# A nanobody against a Flavobacterium plasmid stabilization protein

The starting design is a nanobody (VHH) that sits against a plasmid stabilization protein from Flavobacterium sp., mainly through its CDR3 loop.

Target, possibly one domain of the protein: MEIIFMNSYLRALKKIKNADLILDLNKAIENVENAVTFSEILNVKKLSGFSNCYRIKVNNYRIGLVLDNNVITFVQFEHRKDIYKKFP

Starting design: QVQLVESGGGSVQAGGSLRLSCAASGKTSRIYAMGWFRQAPGKEREGVAALDTGDGKTYYADSVKGRFTVSLDNAKNTVYLQMNSLKPEDTALYYCAASRYPVDEDLAISLFAYWGQGTQVTVSA

Computed backbone of the complex, before any changes:
Amino acid sequence: MEIIFMNSYLRALKKIKNADLILDLNKAIENVENAVTFSEILNVKKLSGFSNCYRIKVNNYRIGLVLDNNVITFVQFEHRKDIYKKFP
Amino acid sequence: QVQLVESGGGSVQAGGSLRLSCAASGKTSRIYAMGWFRQAPGKEREGVAALDTGDGKTYYADSVKGRFTVSLDNAKNTVYLQMNSLKPEDTALYYCAASRYPVDEDLAISLFAYWGQGTQVTVSA
């Protein structure tokens, strides 16, 4: 599957200081990169009310992503309490 | 997985030069940037230089601009760090690193997922 990273996602990653979170995030991204189909991605859920918005759970954090024509776009990374303020 | 192997470290007098090499192997197709970090005793690891593997754009820490040059040999999956006009404060353990993300002048350590074991550079006065 093709993967795109938005600047909003990359800016959020630059702020991470917790080494264990960085490791867990890297494992989650490897799962996405190795998936042949979207259904193989772990810890993903669709967001209610949106046709193409999903989130991946990473500990107490969430990756916000959009799926369009087999292209996965990483849009946001935030704590579970804050993710819906910024994504979608 | 990606494996990174550094070489080229050593001892040199101030004003001297060294060239570091880092060979990448494994699943390198998703590497978007390669770069160099360093860690002096008692200090945090810091970004030195990085290169976008697609367009070749380079980024440098202010402390090394004009003295260090990062370059890539795509055929060998090898990144180089040419270090000129070396100073005692350049003494550190130098690490090669690779990112699955685009990088920029911030050289943010959190974007780099793959790391080498490090090669020592020692610059004597």

All structures and changes in binding here come from computation, not measurement. Residues are numbered sequentially along each chain, with no antibody numbering scheme.

Binder Tyr101 lies in a hydrophobic patch of target Phe5, Tyr9, Leu10 and Leu13. Binder Arg100 reaches a helix bearing target Asn26, Ile29, Glu30 and Glu33, joined at Glu33 by Arg30 from CDR1. The binder's Asp104, Asp106, Ala108 and Leu111 gather around target Lys14, and its Ser110 meets target Leu13 and Ile22.

## The charged flanks

The first mutant changes binder tyrosine 114 to glycine, and predicted affinity holds about level. The tyrosine only grazes target Glu30, so there seems little to lose. Glycine makes no lasting contact, while binder Tyr32 settles against target Phe5 and binder Arg100 loses its hydrogen bond to target Asn26. The starting design remains the running best.

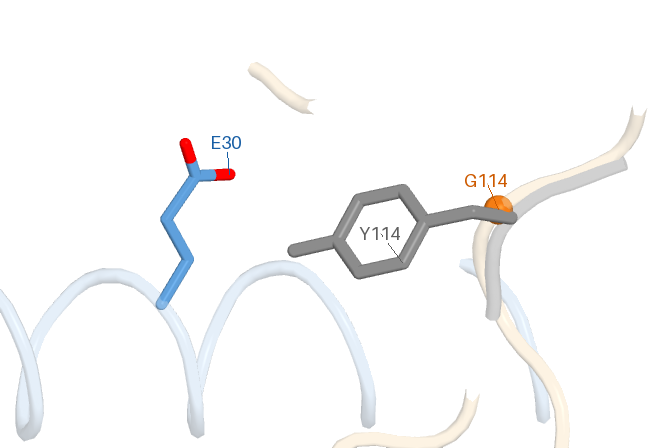
Tyrosine 114 to glycine beside target Glu30, with the old side chain gray, the new one orange and the target blue. Only one of the repeated predictions is pictured each time, with dashes for its possible hydrogen bonds; a bond that most other predictions lack is treated as absent in the text.

Swapping arginine 30 to serine in CDR1 lowers predicted affinity. The arginine hydrogen-bonds to the backbone of target Met1 and rests against Glu33. Serine keeps neither contact, probably because it is too short, and the swap is dropped.

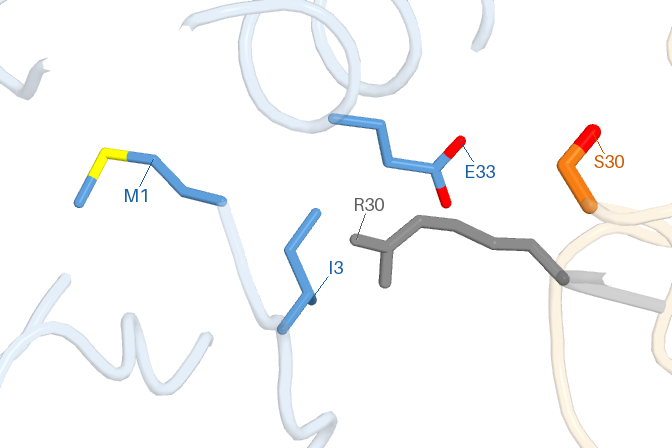
Arginine 30 to serine, with target Met1, Ile3 and Glu33.

With binder aspartate 104 changed to valine, predicted affinity falls. The aspartate forms a salt bridge with target Lys14, whereas uncharged valine finds no stable partner. Binder Asp106 pairs with the same lysine but apparently cannot make up the loss, so Asp104 stays.

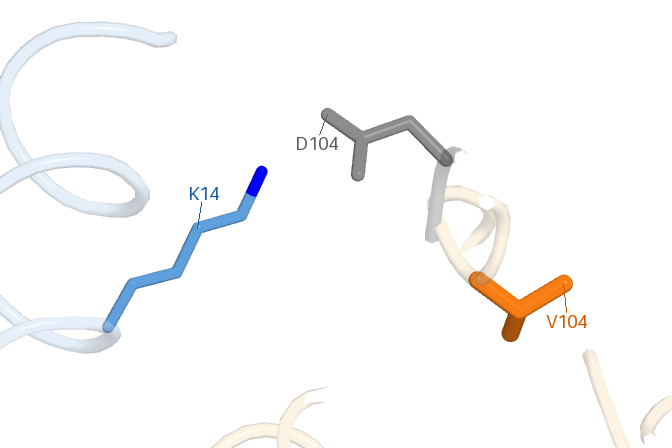
Aspartate 104 to valine, next to target Lys14.

## The hydrophobic patch around target Tyr9

Changing binder tyrosine 101 to lysine makes predicted affinity fall sharply. The tyrosine touches all four residues of the patch and hydrogen-bonds to target Tyr9. The mutant cannot be placed reliably on the target, so its contacts are unknown, but burying a charge among these side chains would likely be costly.

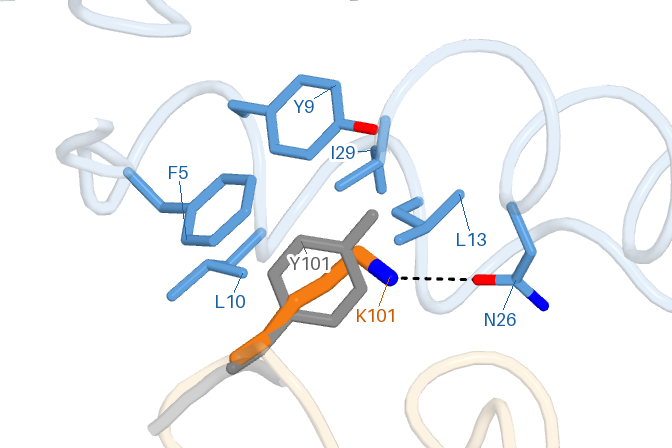
Tyrosine 101 to lysine, among target Phe5, Tyr9, Leu10 and Leu13.

The next mutant combines tyrosine 101 to histidine, aspartate 104 to serine and serine 110 to aspartate. Predicted affinity falls a long way, and no dependable binding position emerges. The original residues engage the patch, target Lys14 and the backbone of target Leu13, respectively. With all three altered together, no single swap can be blamed.

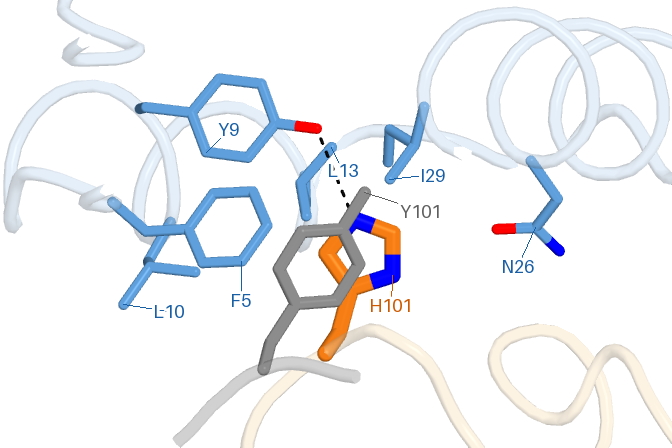
Tyrosine 101 to histidine, with target Phe5, Tyr9, Leu10 and Leu13.

Tyrosine 101 to proline also brings a large fall in predicted affinity, and the arrangement of the complex is again uncertain. Proline offers neither an aromatic face for the patch nor a hydrogen-bonding side chain for target Tyr9, and it may distort CDR3. The running best is still the starting design.

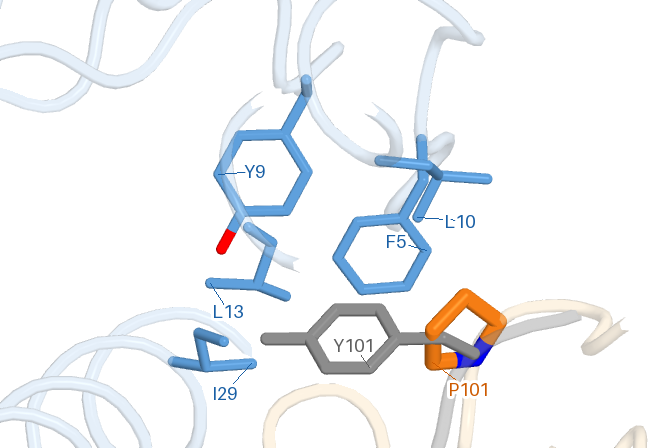
Tyrosine 101 to proline, near target Phe5, Tyr9, Leu10 and Leu13.

## Target Asn26 and the surface around Leu13

When binder alanine 113 is swapped to serine, predicted affinity rises. Alanine only brushes target Asn26, while serine hydrogen-bonds to it. The added hydroxyl appears to supply a polar partner with very little extra bulk. This mutant becomes the running best.

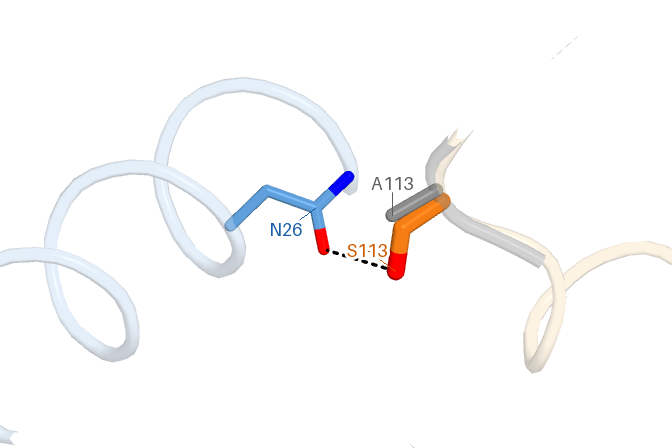
Alanine 113 to serine, beside target Asn26.

On that background, serine 110 to arginine sends predicted affinity steeply down. Serine hydrogen-bonds to the backbone of target Leu13 and lies against Ile22. Arginine touches target Lys14, Ile16, Ala19 and Ile22 and bonds to the backbones of Ile16 and Lys17, but gives up the Leu13 bond. The wider contact does not pay, perhaps because this site suits a small residue.

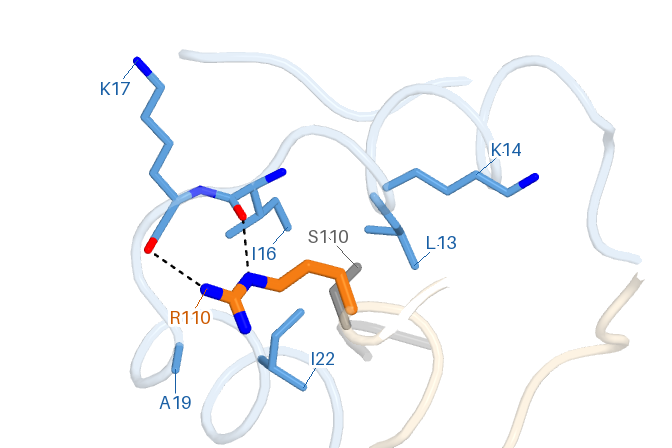
Serine 110 to arginine, with target Leu13, Lys14, Ile16, Lys17 and Ile22.

The swap of tyrosine 101 to methionine cuts predicted affinity heavily. Methionine still lies against target Phe5, Leu10 and Leu13 but loses both the packing and the hydrogen bond with Tyr9. Binder Arg30 trades its bond to target Met1 for a salt bridge with Glu33, and binder Arg100 loses its bridge to target Glu30. Hydrophobicity alone seems insufficient at 101, and the swap is discarded.

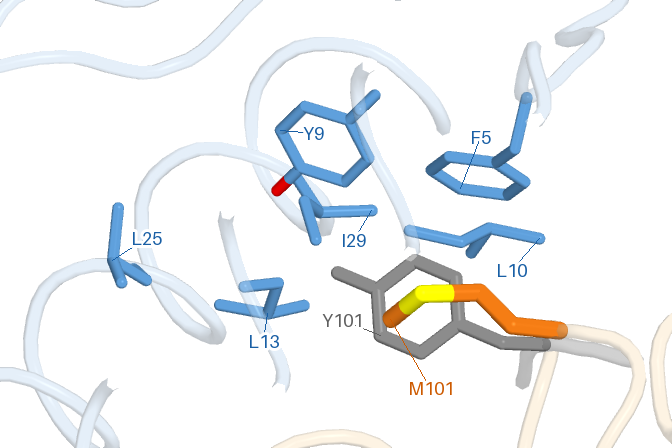
Tyrosine 101 to methionine, among target Phe5, Tyr9, Leu10 and Leu13.

## The CDR1 edge

Arginine 30 to tyrosine produces a large fall in predicted affinity. Tyrosine stays against target Glu33 and hydrogen-bonds to its backbone, but the bond to target Met1 is gone. Like serine, it removes a positive charge beside an acidic part of the target, which may contribute to both results.

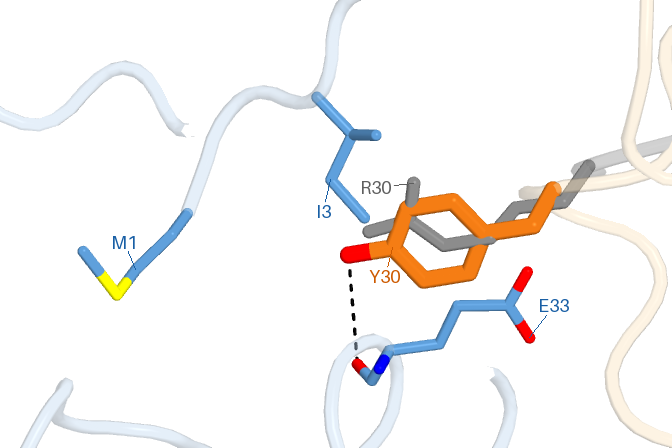
Arginine 30 to tyrosine, with target Met1, Ile3 and Glu33.

A mutant carrying arginine 30 to serine, aspartate 52 to asparagine and serine 113 to alanine falls far below the running best in predicted affinity. Ser30 hardly reaches target Glu33, and Ala113 touches target Asn26 without a hydrogen bond. Position 52 in CDR2 has no lasting contact either way. Binder Ser110 gains a bond to the backbone of target Lys14 and contact with Ile16, apparently too little to offset two changes that are each unfavorable alone.

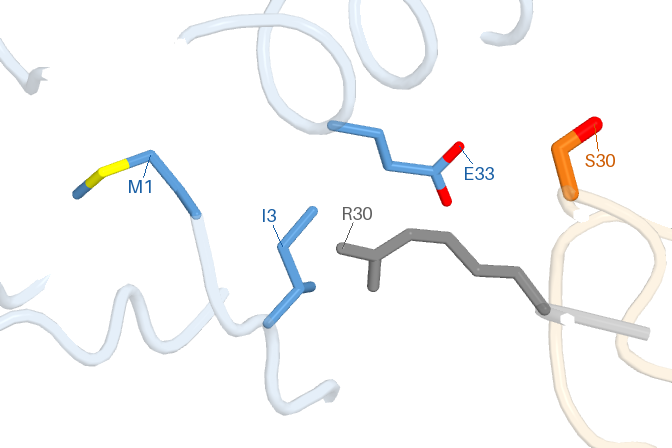
Arginine 30 to serine in the triple mutant, near target Met1, Ile3 and Glu33.

Changing tyrosine 32 to lysine raises predicted affinity. Neither residue holds a steady contact with the target in this comparison, so direct contacts do not explain the gain. Binder Tyr114 acquires a hydrogen bond to target Glu30, which suggests an indirect effect. Lys32 joins Ser113 in the running best.

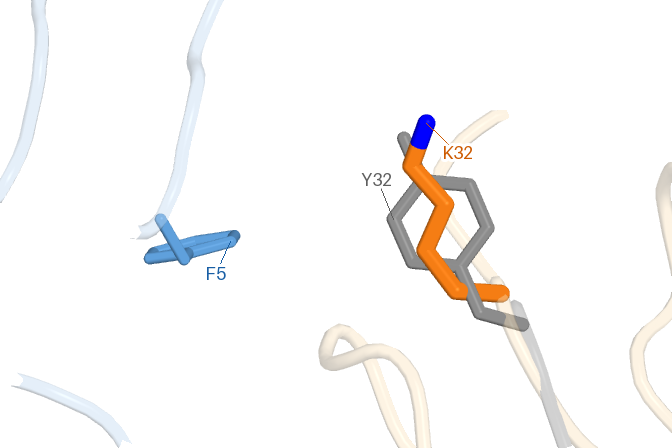
Tyrosine 32 to lysine, shown with target Phe5.

## CDR3 across the target's helices

Glycine 54 to lysine, arginine 100 to histidine and tyrosine 101 to histidine come together, and predicted affinity rises. His101 keeps the tyrosine's contacts across the patch, including the hydrogen bond to target Tyr9, as a polar aromatic ring plausibly can. His100 rests on target Ile29 and hydrogen-bonds to Glu33, giving up arginine's salt bridges and its bond to Asn26. Lys54 has no stable target contact.

Binder Pro102 now packs against target Phe5, and binder Ser113 against target Asn26, so the smaller side chains may let the loop sit closer. No swap can be credited alone, though His101 is evidently acceptable here, with Asp104 and Ser110 intact. All three swaps enter the running best.

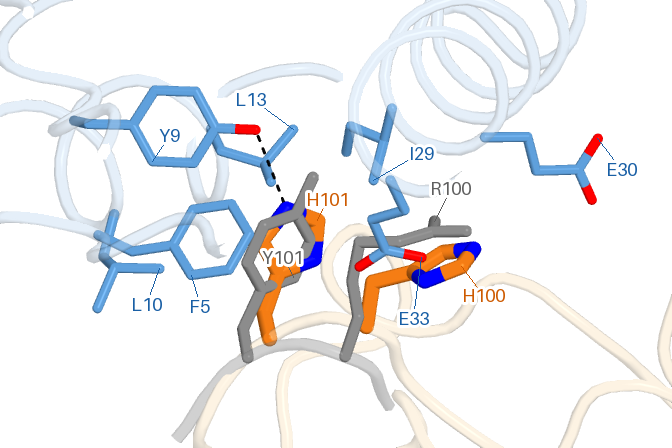
Arginine 100 and tyrosine 101 to histidine, with target Phe5, Tyr9, Leu13, Ile29 and Glu33.

With serine 113 swapped to threonine, predicted affinity falls. Threonine still touches target Asn26 but makes no hydrogen bond, possibly because its extra methyl turns the hydroxyl away. Binder His100 gains packing against target Glu33, while binder Gln1 loses its packing against target Glu30. Serine is retained.

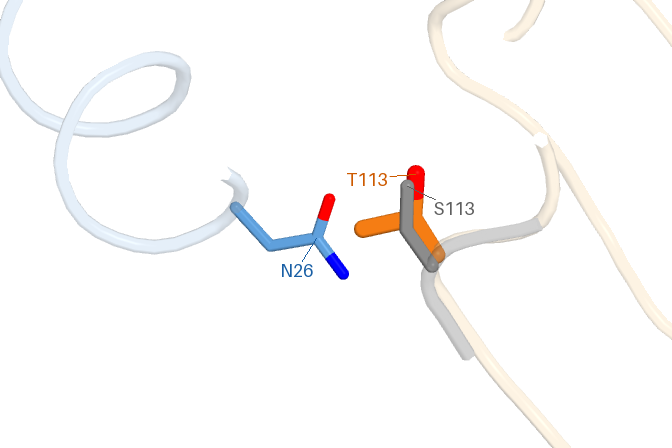
Serine 113 to threonine, beside target Asn26.

Combining serine 110 to glycine, leucine 111 to tyrosine and serine 113 to tyrosine lowers predicted affinity greatly. Gly110 loses the bond to the target's Leu13 backbone. Tyr111 adds target Leu10 to leucine's contacts, and Tyr113 spreads over target Leu25, Asn26 and Ile29, bonding to Asn26 through its own backbone. Binder Arg30 and Ile109 also gain contacts, but His101 parts from target Tyr9 and Leu13. The new rings may be levering it out of the patch.

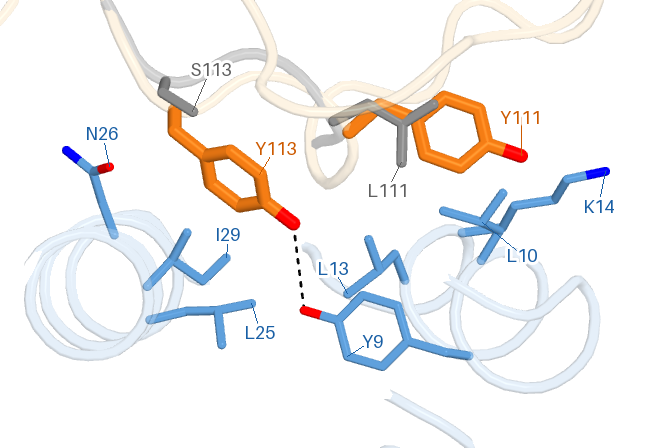
Leucine 111 and serine 113 to tyrosine, with target Leu10, Leu13, Lys14, Asn26 and Ile29.

Another mutant brings histidine 100 to methionine, histidine 101 to glutamine and aspartate 106 to tryptophan, and the fall in predicted affinity is large. Met100 touches target Asn26 instead of Ile29 and Glu33. Gln101 bonds to target Tyr9 and Asn26 and touches Leu13 and Leu25, but leaves Phe5 and Leu10. Trp106 forfeits the salt bridge to target Lys14.

Binder Lys27 and Arg30 gain salt bridges, while binder Gln1, Ser113 and Tyr114 lose contacts. Poorer coverage of the patch and the lost Lys14 pairing are plausible causes, but cannot be separated. The running best is unchanged.

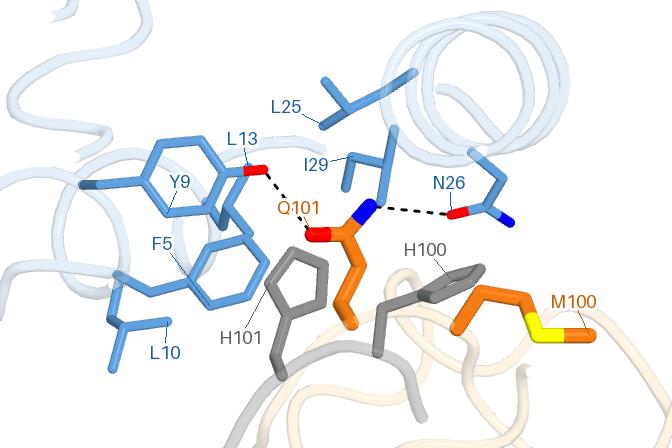
Histidine 100 to methionine and histidine 101 to glutamine, with target Phe5, Tyr9, Leu13, Asn26 and Ile29.

## Around target Lys14 and Phe5

Aspartate 106 to glutamate leaves predicted affinity about where it is. Both side chains form a salt bridge with target Lys14, suggesting that charge matters more here than exact length. The running best keeps aspartate.

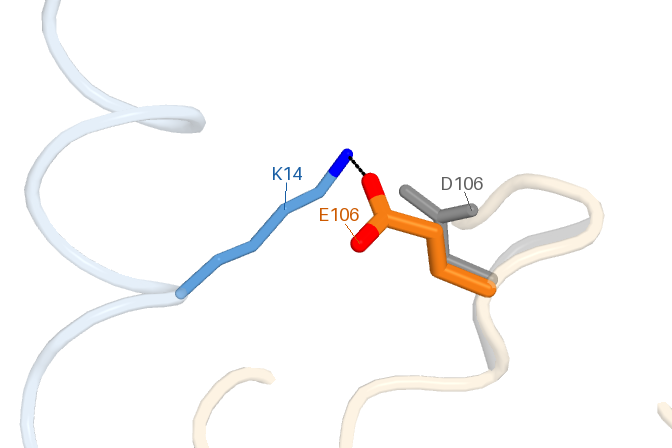
Aspartate 106 to glutamate, next to target Lys14.

For proline 102 to threonine, serine 110 to tyrosine and leucine 111 to phenylalanine together, predicted affinity falls steeply. In the running best, Pro102 lies against target Phe5 and Leu10, Ser110 bonds to the Leu13 backbone, and Leu111 covers Leu13 and Lys14. The mutant has no trustworthy placement, so crowding by the rings and loss of proline's rigidity are only possible explanations.

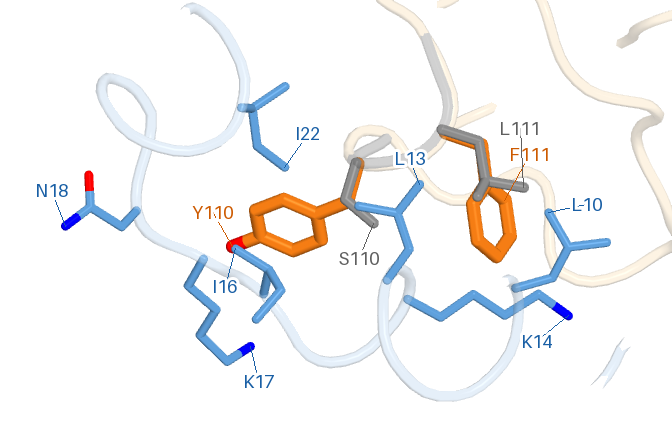
Serine 110 to tyrosine and leucine 111 to phenylalanine, overlaid on the earlier design's pose near target Leu13, Lys14, Ile16 and Ile22.

Swapping lysine 32 to asparagine makes little difference to predicted affinity. In the running best, Lys32 now touches target Phe5, and asparagine lets that contact go, so it probably contributes little. Lysine stays.

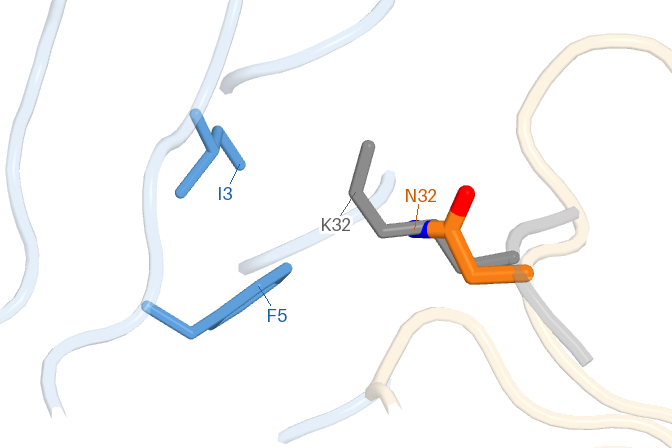
Lysine 32 to asparagine, with target Ile3 and Phe5.

## The whole interface

The best design overall carries tyrosine 32 to lysine, glycine 54 to lysine, arginine 100 to histidine, tyrosine 101 to histidine and alanine 113 to serine. Its predicted affinity is far above that of the start, and its interface is modelled with confidence.

Final design: QVQLVESGGGSVQAGGSLRLSCAASGKTSRIKAMGWFRQAPGKEREGVAALDTKDGKTYYADSVKGRFTVSLDNAKNTVYLQMNSLKPEDTALYYCAASHHPVDEDLAISLFSYWGQGTQVTVSA

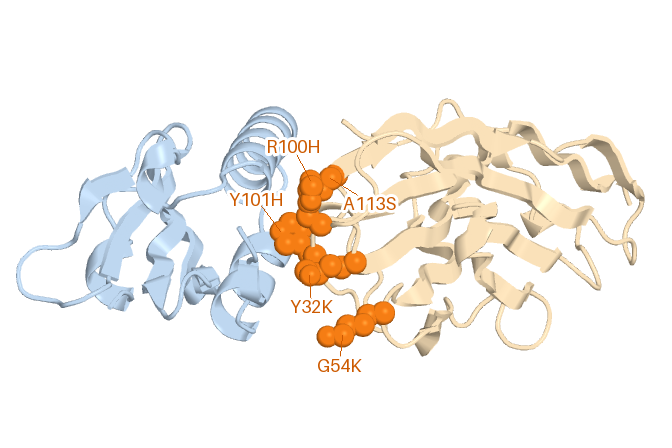
The final complex, with the target pale blue, the binder pale orange and the side chains that differ from the start as orange spheres.

The predictions favor a hydrogen-bonding aromatic ring at binder position 101, covering target Phe5, Leu10 and Leu13 while engaging Tyr9. Tyrosine does this, as does histidine alongside His100 and Lys54, with Pro102 extending the packing. At 100, arginine and histidine both reach target Ile29 and Glu33, and the salt bridges appear dispensable in that combination.

They also favor acidic side chains at 104 and 106 for target Lys14, with either aspartate or glutamate at 106, and arginine at 30 beside target Glu33. Serine is preferred at both 110 and 113, where it bonds to the target's Leu13 backbone and Asn26, respectively. Lysine and asparagine serve about equally at 32.

The changes to avoid, by these predictions, are lysine, proline or methionine at 101, loss of charge at 30 or 104, and added bulk at 110 or 113. Larger side chains at those two serine positions can touch more of the target while predicted affinity still falls.